# Mutations in a minibinder against a Xanthomonadaceae DUF3247 protein

The binder covered a group of strands on the target, a DUF3247 family protein from Xanthomonadaceae, together with an adjoining loop and a proline-rich tail. This surface mixed charged side chains with nonpolar patches and exposed backbone.

Target sequence: MSREAPRVHVEAAALKRLEALALQLPQDAQVRLHLDDGSELCGLVSATPSVQAFYDADGREGMNAVLRLESFLDDGRAHAGGDHYLWLDRIRAVERLPNPSPPEPSTRRHPPDPNAPTRE

Starting binder, a 90-residue helical minibinder: SLKEEVYKLLEKVIEIMAEYLPEEEIEELKEAIKNIPEEEFERVAEFAKNFLENYKNEGFSKNRIYYKFYKLMYLIMGSEEYYYKYKKPQ

The predicted pose of the binder on its target:
Amino acid sequence: MSREAPRVHVEAAALKRLEALALQLPQDAQVRLHLDDGSELCGLVSATPSVQAFYDADGREGMNAVLRLESFLDDGRAHAGGDHYLWLDRIRAVERLPNPSPPEPSTRRHPPDPNAPTRE
Amino acid sequence: SLKEEVYKLLEKVIEIMAEYLPEEEIEELKEAIKNIPEEEFERVAEFAKNFLENYKNEGFSKNRIYYKFYKLMYLIMGSEEYYYKYKKPQ
């Protein structure tokens, strides 16, 4: 079964960039992504992306990677849906954020998403 | 009905979360689900279905369970009541 991607990369510089991005996206890391369309997306990495071989629409083989990211908010409300699926080559920058605190049994709580409205 | 489905789904979600979270948090969740805002039942159903499907297929780390617990509480508590109680300055 062939894996398809909208874009594939064969140039050494592009492969190095994909690998560098993947290193910034370990499983369970909370990140802010700066995407190539100027938008941002924050969330928790569901699985470390793996740079793998894909085929584009022209049948060319090259490398890319899929990131699965679970966001906390969507349009200011809690995101009830499934993971976002993003092609790694669409990511301009990755900003590592503090991981969310676990709930404490006492009086303090920390929000899981630092961009969400603050919660105690 | 939708409400019946949601409560059945949440019963299963709570059983799973109870294996990871302290009893105090589970009791808080059990109390919170008694007051799900009418407008949130569809989104809570979607959350619960996704939770159960993904847990069955791949499981979750303890950290991921906490993240999902917070998200569920945020969804149920409503933005105005829950937002003001837990908001911090940025």

All structures and outcomes came from computational prediction, and none was measured in an assay. Each trial was built on, and compared with, the current lead, meaning the best design up to that point.

## Helix 4 and the surface around the target's Phe72

After K71F, the predicted affinity for the target was far lower. In helix 4, the binder's Lys71 had formed a salt bridge with the target's Glu70, hydrogen-bonded to the backbone of Ser71 and His79, and rested against Phe72. A phenyl ring cannot supply those polar interactions, although the mutant could not be placed reliably enough to show its contacts.

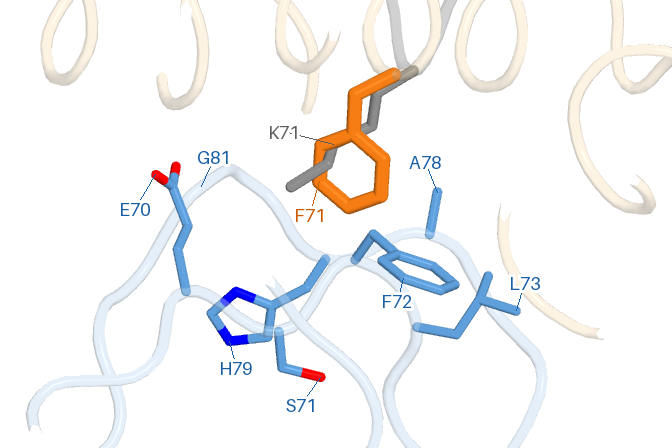
K71F near the target's Glu70, Phe72 and His79, with the old side chain gray, the new one orange and target residues blue. Dashes in these pictures mark polar contacts in a single prediction; some don't hold up in repeat predictions, and the text doesn't count them.

The second trial introduced Y74M, and the predicted outcome for binding was a decline. The binder's Tyr74 had covered the target's Phe72, Leu73 and Ala78. Methionine lost Ala78 and the binder shifted, suggesting that a broad ring suited this patch better than a flexible chain.

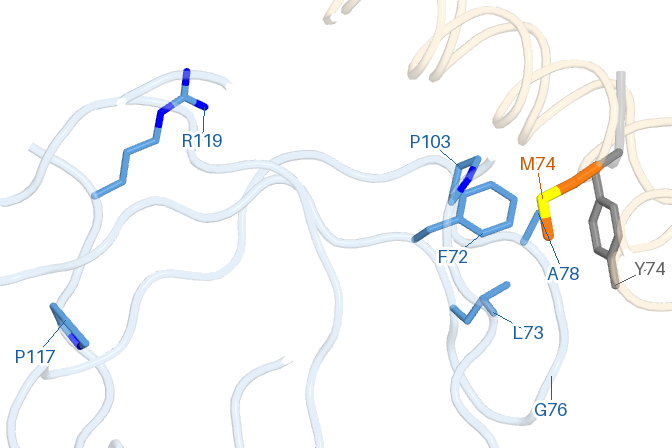
Y74M with the target's Phe72, Leu73 and Ala78.

E46H/K71L strongly disfavored binding in the model. In helix 3, His46 gained a hydrogen bond to the backbone of the target's Ala80 but lost Glu46's contact with Gly81. The binder's Leu71 lay against Phe72 and Pro103 in a shifted pose, without lysine's polar bonds. Their loss was a plausible cause, though neither mutation was tested alone.

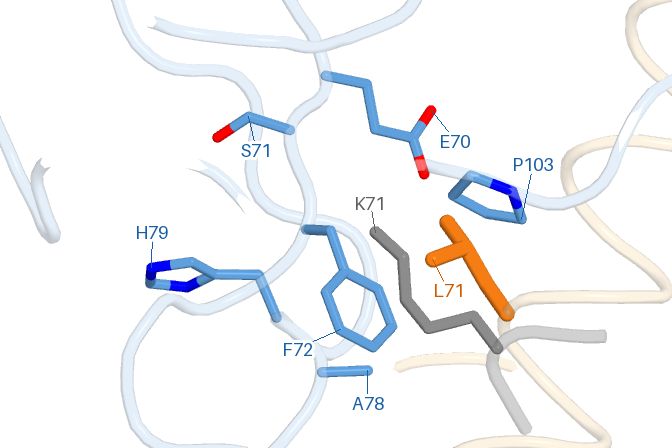
K71L with the target's Glu70, Phe72 and Pro103.

With K71V, predicted binding went down. Valine retained only the contact with the target's Phe72, and the binder moved, losing the hydrogen bond from its Asn50 to Ala80. Nonpolar contact apparently could not replace lysine's charge and reach.

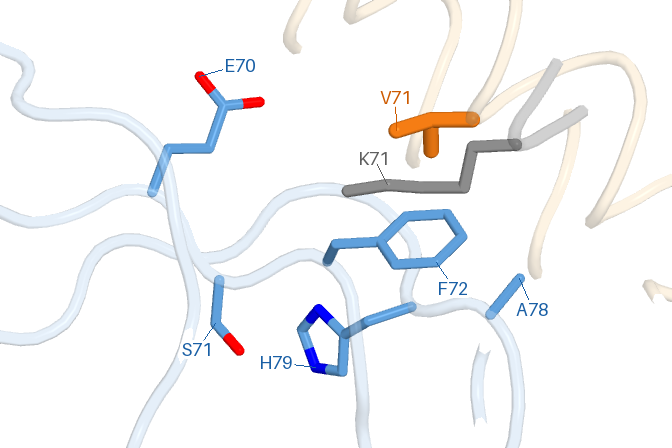
K71V with the target's Glu70, Ser71, Phe72 and His79.

After L75W, the computed affinity was lower. The binder's Leu75 had touched the target's Ala78, whereas tryptophan found no stable partner. The pose changed and the binder's Tyr74 also left Ala78, so the indole may have been too bulky here.

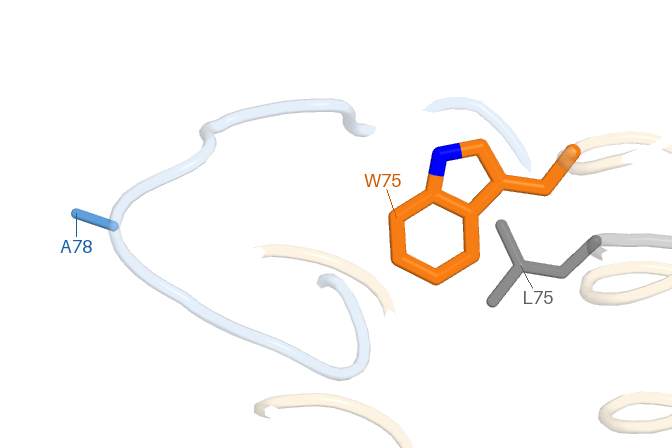
L75W beside the target's Ala78.

The next mutation was Y67F, and the predicted result was an improvement. The binder's Tyr67 had sat against the target's Leu44, Glu70, Phe72 and Pro100, hydrogen-bonding to the backbone of Glu70 and Phe72. Phenylalanine gave up those bonds but kept the packing and added Ser71, while the binder's Tyr70 gained a hydrogen bond to the backbone of Ser101. Dropping the hydroxyl probably let the ring settle better. Y67F was carried forward.

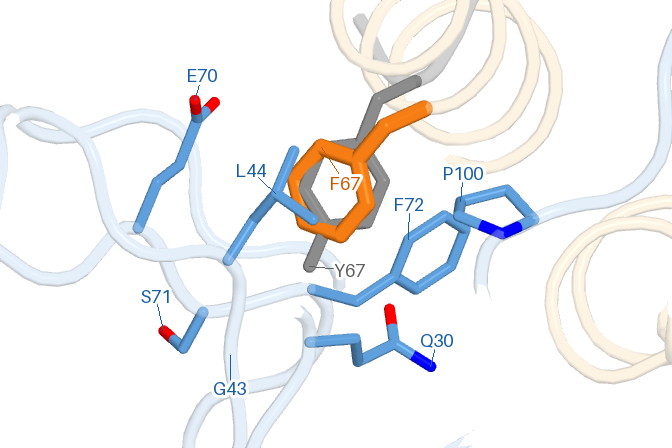
Y67F among the target's Leu44, Glu70, Ser71, Phe72 and Pro100.

## Helix 2 and the proline-rich tail

E25L/N63V favored binding in the model. In helix 2, Glu25 had touched only the target's Pro103, while leucine extended to Glu104 and Pro105. In helix 4, Val63 kept Asn63's contact with the target's Asn99 and added Leu44. Both mutations put nonpolar side chains against partly nonpolar surface, but their contributions were not separated. Both entered the current lead.

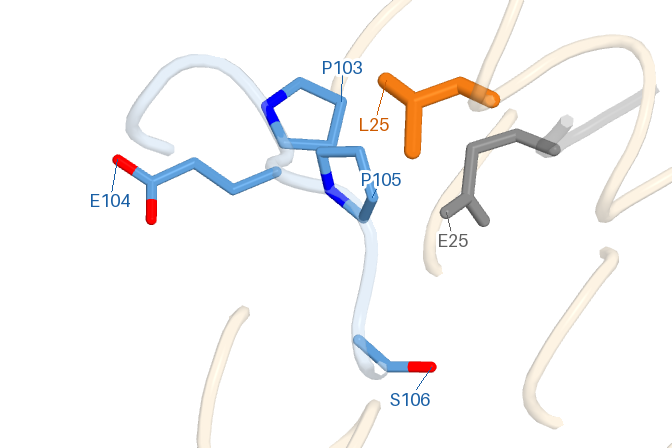
E25L along the target's Pro103, Glu104, Pro105 and Ser106.

With L25A, predicted binding stayed about level. Alanine touched only the target's Pro103, so leucine's additional reach appeared dispensable. The previous gain may instead have come from Val63, or from removing a negative charge near the target's Glu104. The current lead kept Leu25.

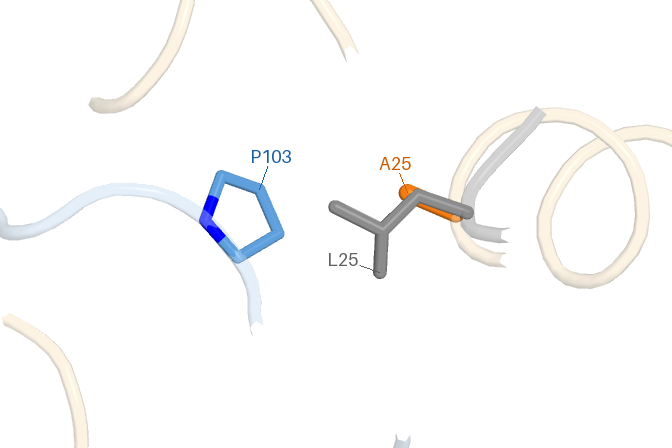
L25A beside the target's Pro103, with the old binder superimposed on the new pose.

## Helices 4 and 5 near the target's Asp28 and Gln30

After R64H/Y86H, the predicted affinity was lower. The binder's Arg64 had formed salt bridges with the target's Asp28 and Glu70 and a hydrogen bond to the backbone of Val45. The shorter, mostly neutral histidine merely touched Leu44 and Ser46. In helix 5, His86 exchanged Tyr86's contacts with the target's Gln30, Phe72 and Pro100 for one with Ser101. Either loss could have been responsible.

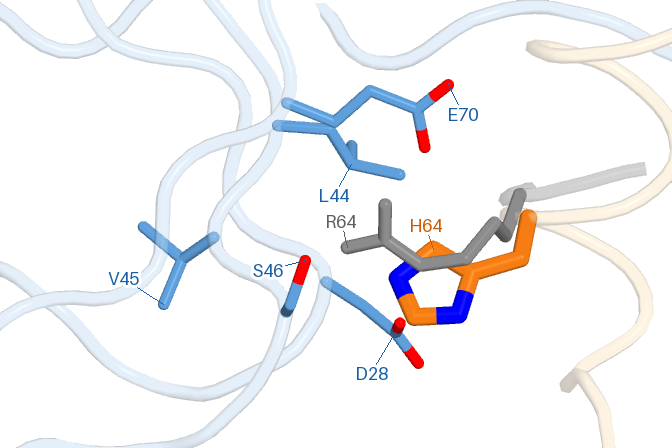
R64H with the target's Asp28, Leu44, Ser46 and Glu70.

The same positions were then changed by R64K/Y86R, and the modelled outcome was a decline. The binder's Lys64 kept the salt bridge to Glu70 and hydrogen-bonded to Ser46, but lost Asp28 and Val45. Its Arg86 held the target's Gln30 but not Phe72 or Pro100, and the pose shifted. The two trials suggested a need for arginine's branched charged group, tyrosine's ring, or both.

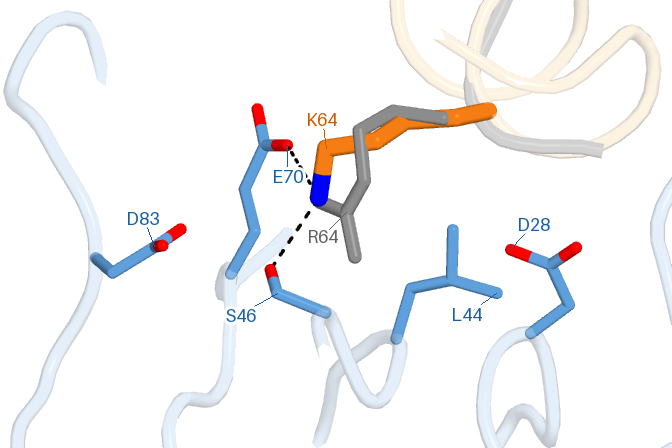
R64K with the target's Asp28, Ser46 and Glu70, with the old binder superimposed on the new pose.

K87V was predicted to favor binding. The binder's Lys87 had made no lasting contact, whereas valine packed against the target's Phe72 and its backbone hydrogen-bonded to Gln30. The binder's Tyr86 also gained a backbone-to-backbone hydrogen bond with Ser101. A compact nonpolar residue may have seated helix 5 more closely, and K87V was retained.

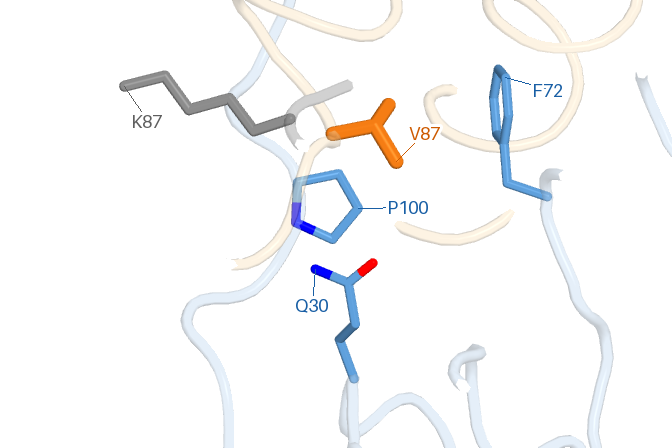
K87V with the target's Gln30, Phe72 and Pro100.

## Charged sites at the center and rim

With E40W/K68R, predicted binding fell sharply. In helix 3, tryptophan removed Glu40's salt bridge to the target's Arg77 and made no steady contact of its own. The binder's Arg68 preserved Lys68's salt bridge to Glu70. The contacts therefore pointed to E40W, although a cost from the larger arginine could not be excluded.

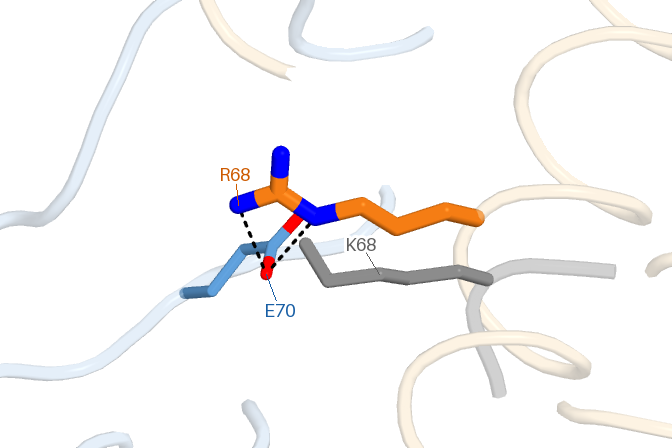
K68R beside the target's Glu70.

After E81G/Y82F, the computed affinity was lower. Glycine eliminated the salt bridge between the binder's Glu81 and the target's Arg109, and may also have loosened helix 5. The binder's Phe82 touched Phe72 and Pro111 instead of Tyr82's partner, Arg108, while its Tyr83 lost Phe72 and Leu73. The effect could not be assigned to either mutation.

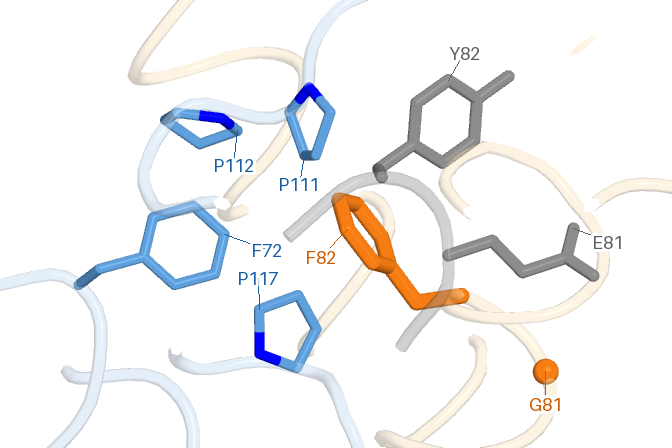
E81G/Y82F with the target's Phe72 and Pro111, with the old binder superimposed on the new pose.

Another trial introduced K71T, and the predicted outcome was a large decline. Threonine touched the target's Phe72 but made none of lysine's bonds to Glu70, Ser71 or His79. A short, uncharged polar group thus seemed no substitute. The contacts did not explain why the drop exceeded that for the similarly shaped valine.

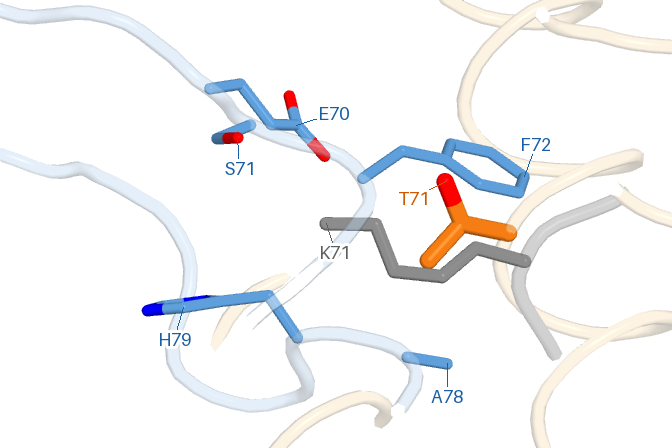
K71T with the target's Glu70, Ser71, Phe72 and His79.

K71Q/E81S strongly disfavored modelled binding. The binder's Gln71 kept the contact with Phe72 and the hydrogen bond to Ser71, but lost Glu70 and His79. Serine at binder position 81 gave up the salt bridge to Arg109, and the pose moved. The result fitted a need for charge at position 71, though both mutations could have contributed.

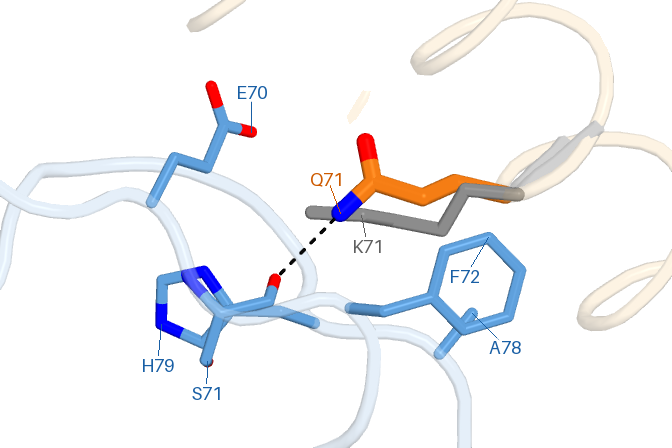
K71Q with the target's Glu70, Ser71 and His79, with the old binder superimposed on the new pose.

With L25I/Y82R, predicted binding went down. In this lead, Leu25 touched only the target's Pro103, and isoleucine added Glu104 and Pro105 in a shifted pose. The binder's Arg82 lost tyrosine's packing against Arg108 and may have been repelled by that like charge. Because position 25 had tolerated alanine, Y82R was the likelier cause.

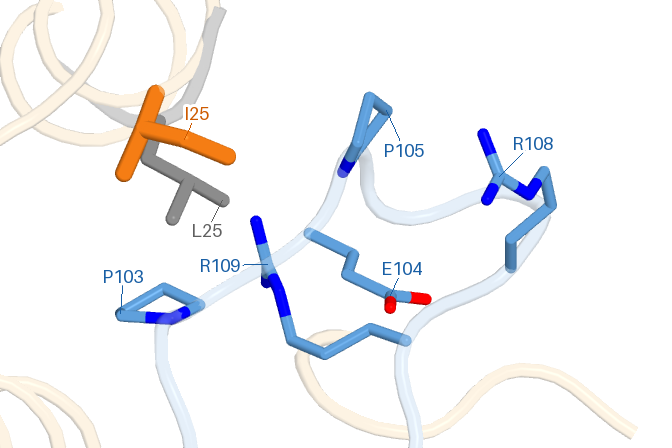
L25I along the target's Pro103, Glu104 and Pro105.

After K68I, the predicted affinity was far lower. Isoleucine still touched the target's Glu70 but could not form Lys68's salt bridge. Placing a nonpolar group against this carboxylate probably accounted for the loss.

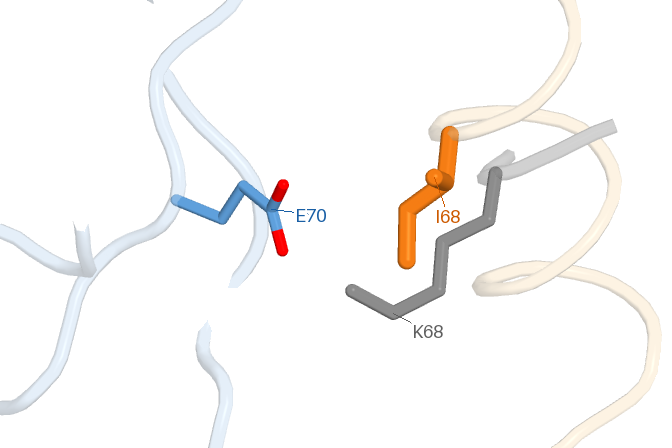
K68I beside the target's Glu70.

## The interface as a whole

The best design carried E25L/N63V/Y67F/K87V. It was predicted to bind far better than the starting binder, and its interface was modelled with confidence.

Final sequence: SLKEEVYKLLEKVIEIMAEYLPEELIEELKEAIKNIPEEEFERVAEFAKNFLENYKNEGFSKVRIYFKFYKLMYLIMGSEEYYYKYVKPQ

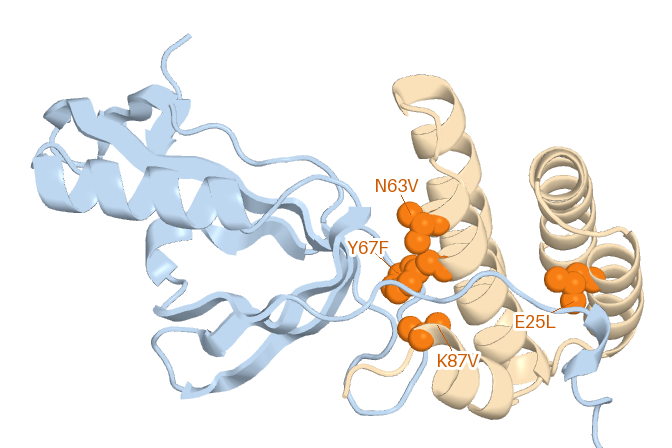
The final complex, with the target pale blue, the binder pale orange and side chains that differ from the start as orange spheres.

The predictions favored a binder that surrounded the target's Glu70 with positive charge from helix 4. Lys71 and Lys68 had the clearest support, while the case for Arg64, which also reached Asp28, rested on paired mutations. Around the target's Phe72 and the neighboring loop, the models preferred phenylalanine at binder position 67, tyrosine at 74, leucine at 75 and valine at 87.

Paired mutations gave more tentative support to the binder's Glu40 and Glu81 opposite the target's arginines, Tyr82 and Tyr86 along the tail, and Val63 near the strands. Position 25 accepted a small or a larger nonpolar residue. The predictions argued against uncharged residues at 68 or 71, methionine at 74 and tryptophan at 75, and less firmly against removing the acids at the rim or placing positive charge at 82.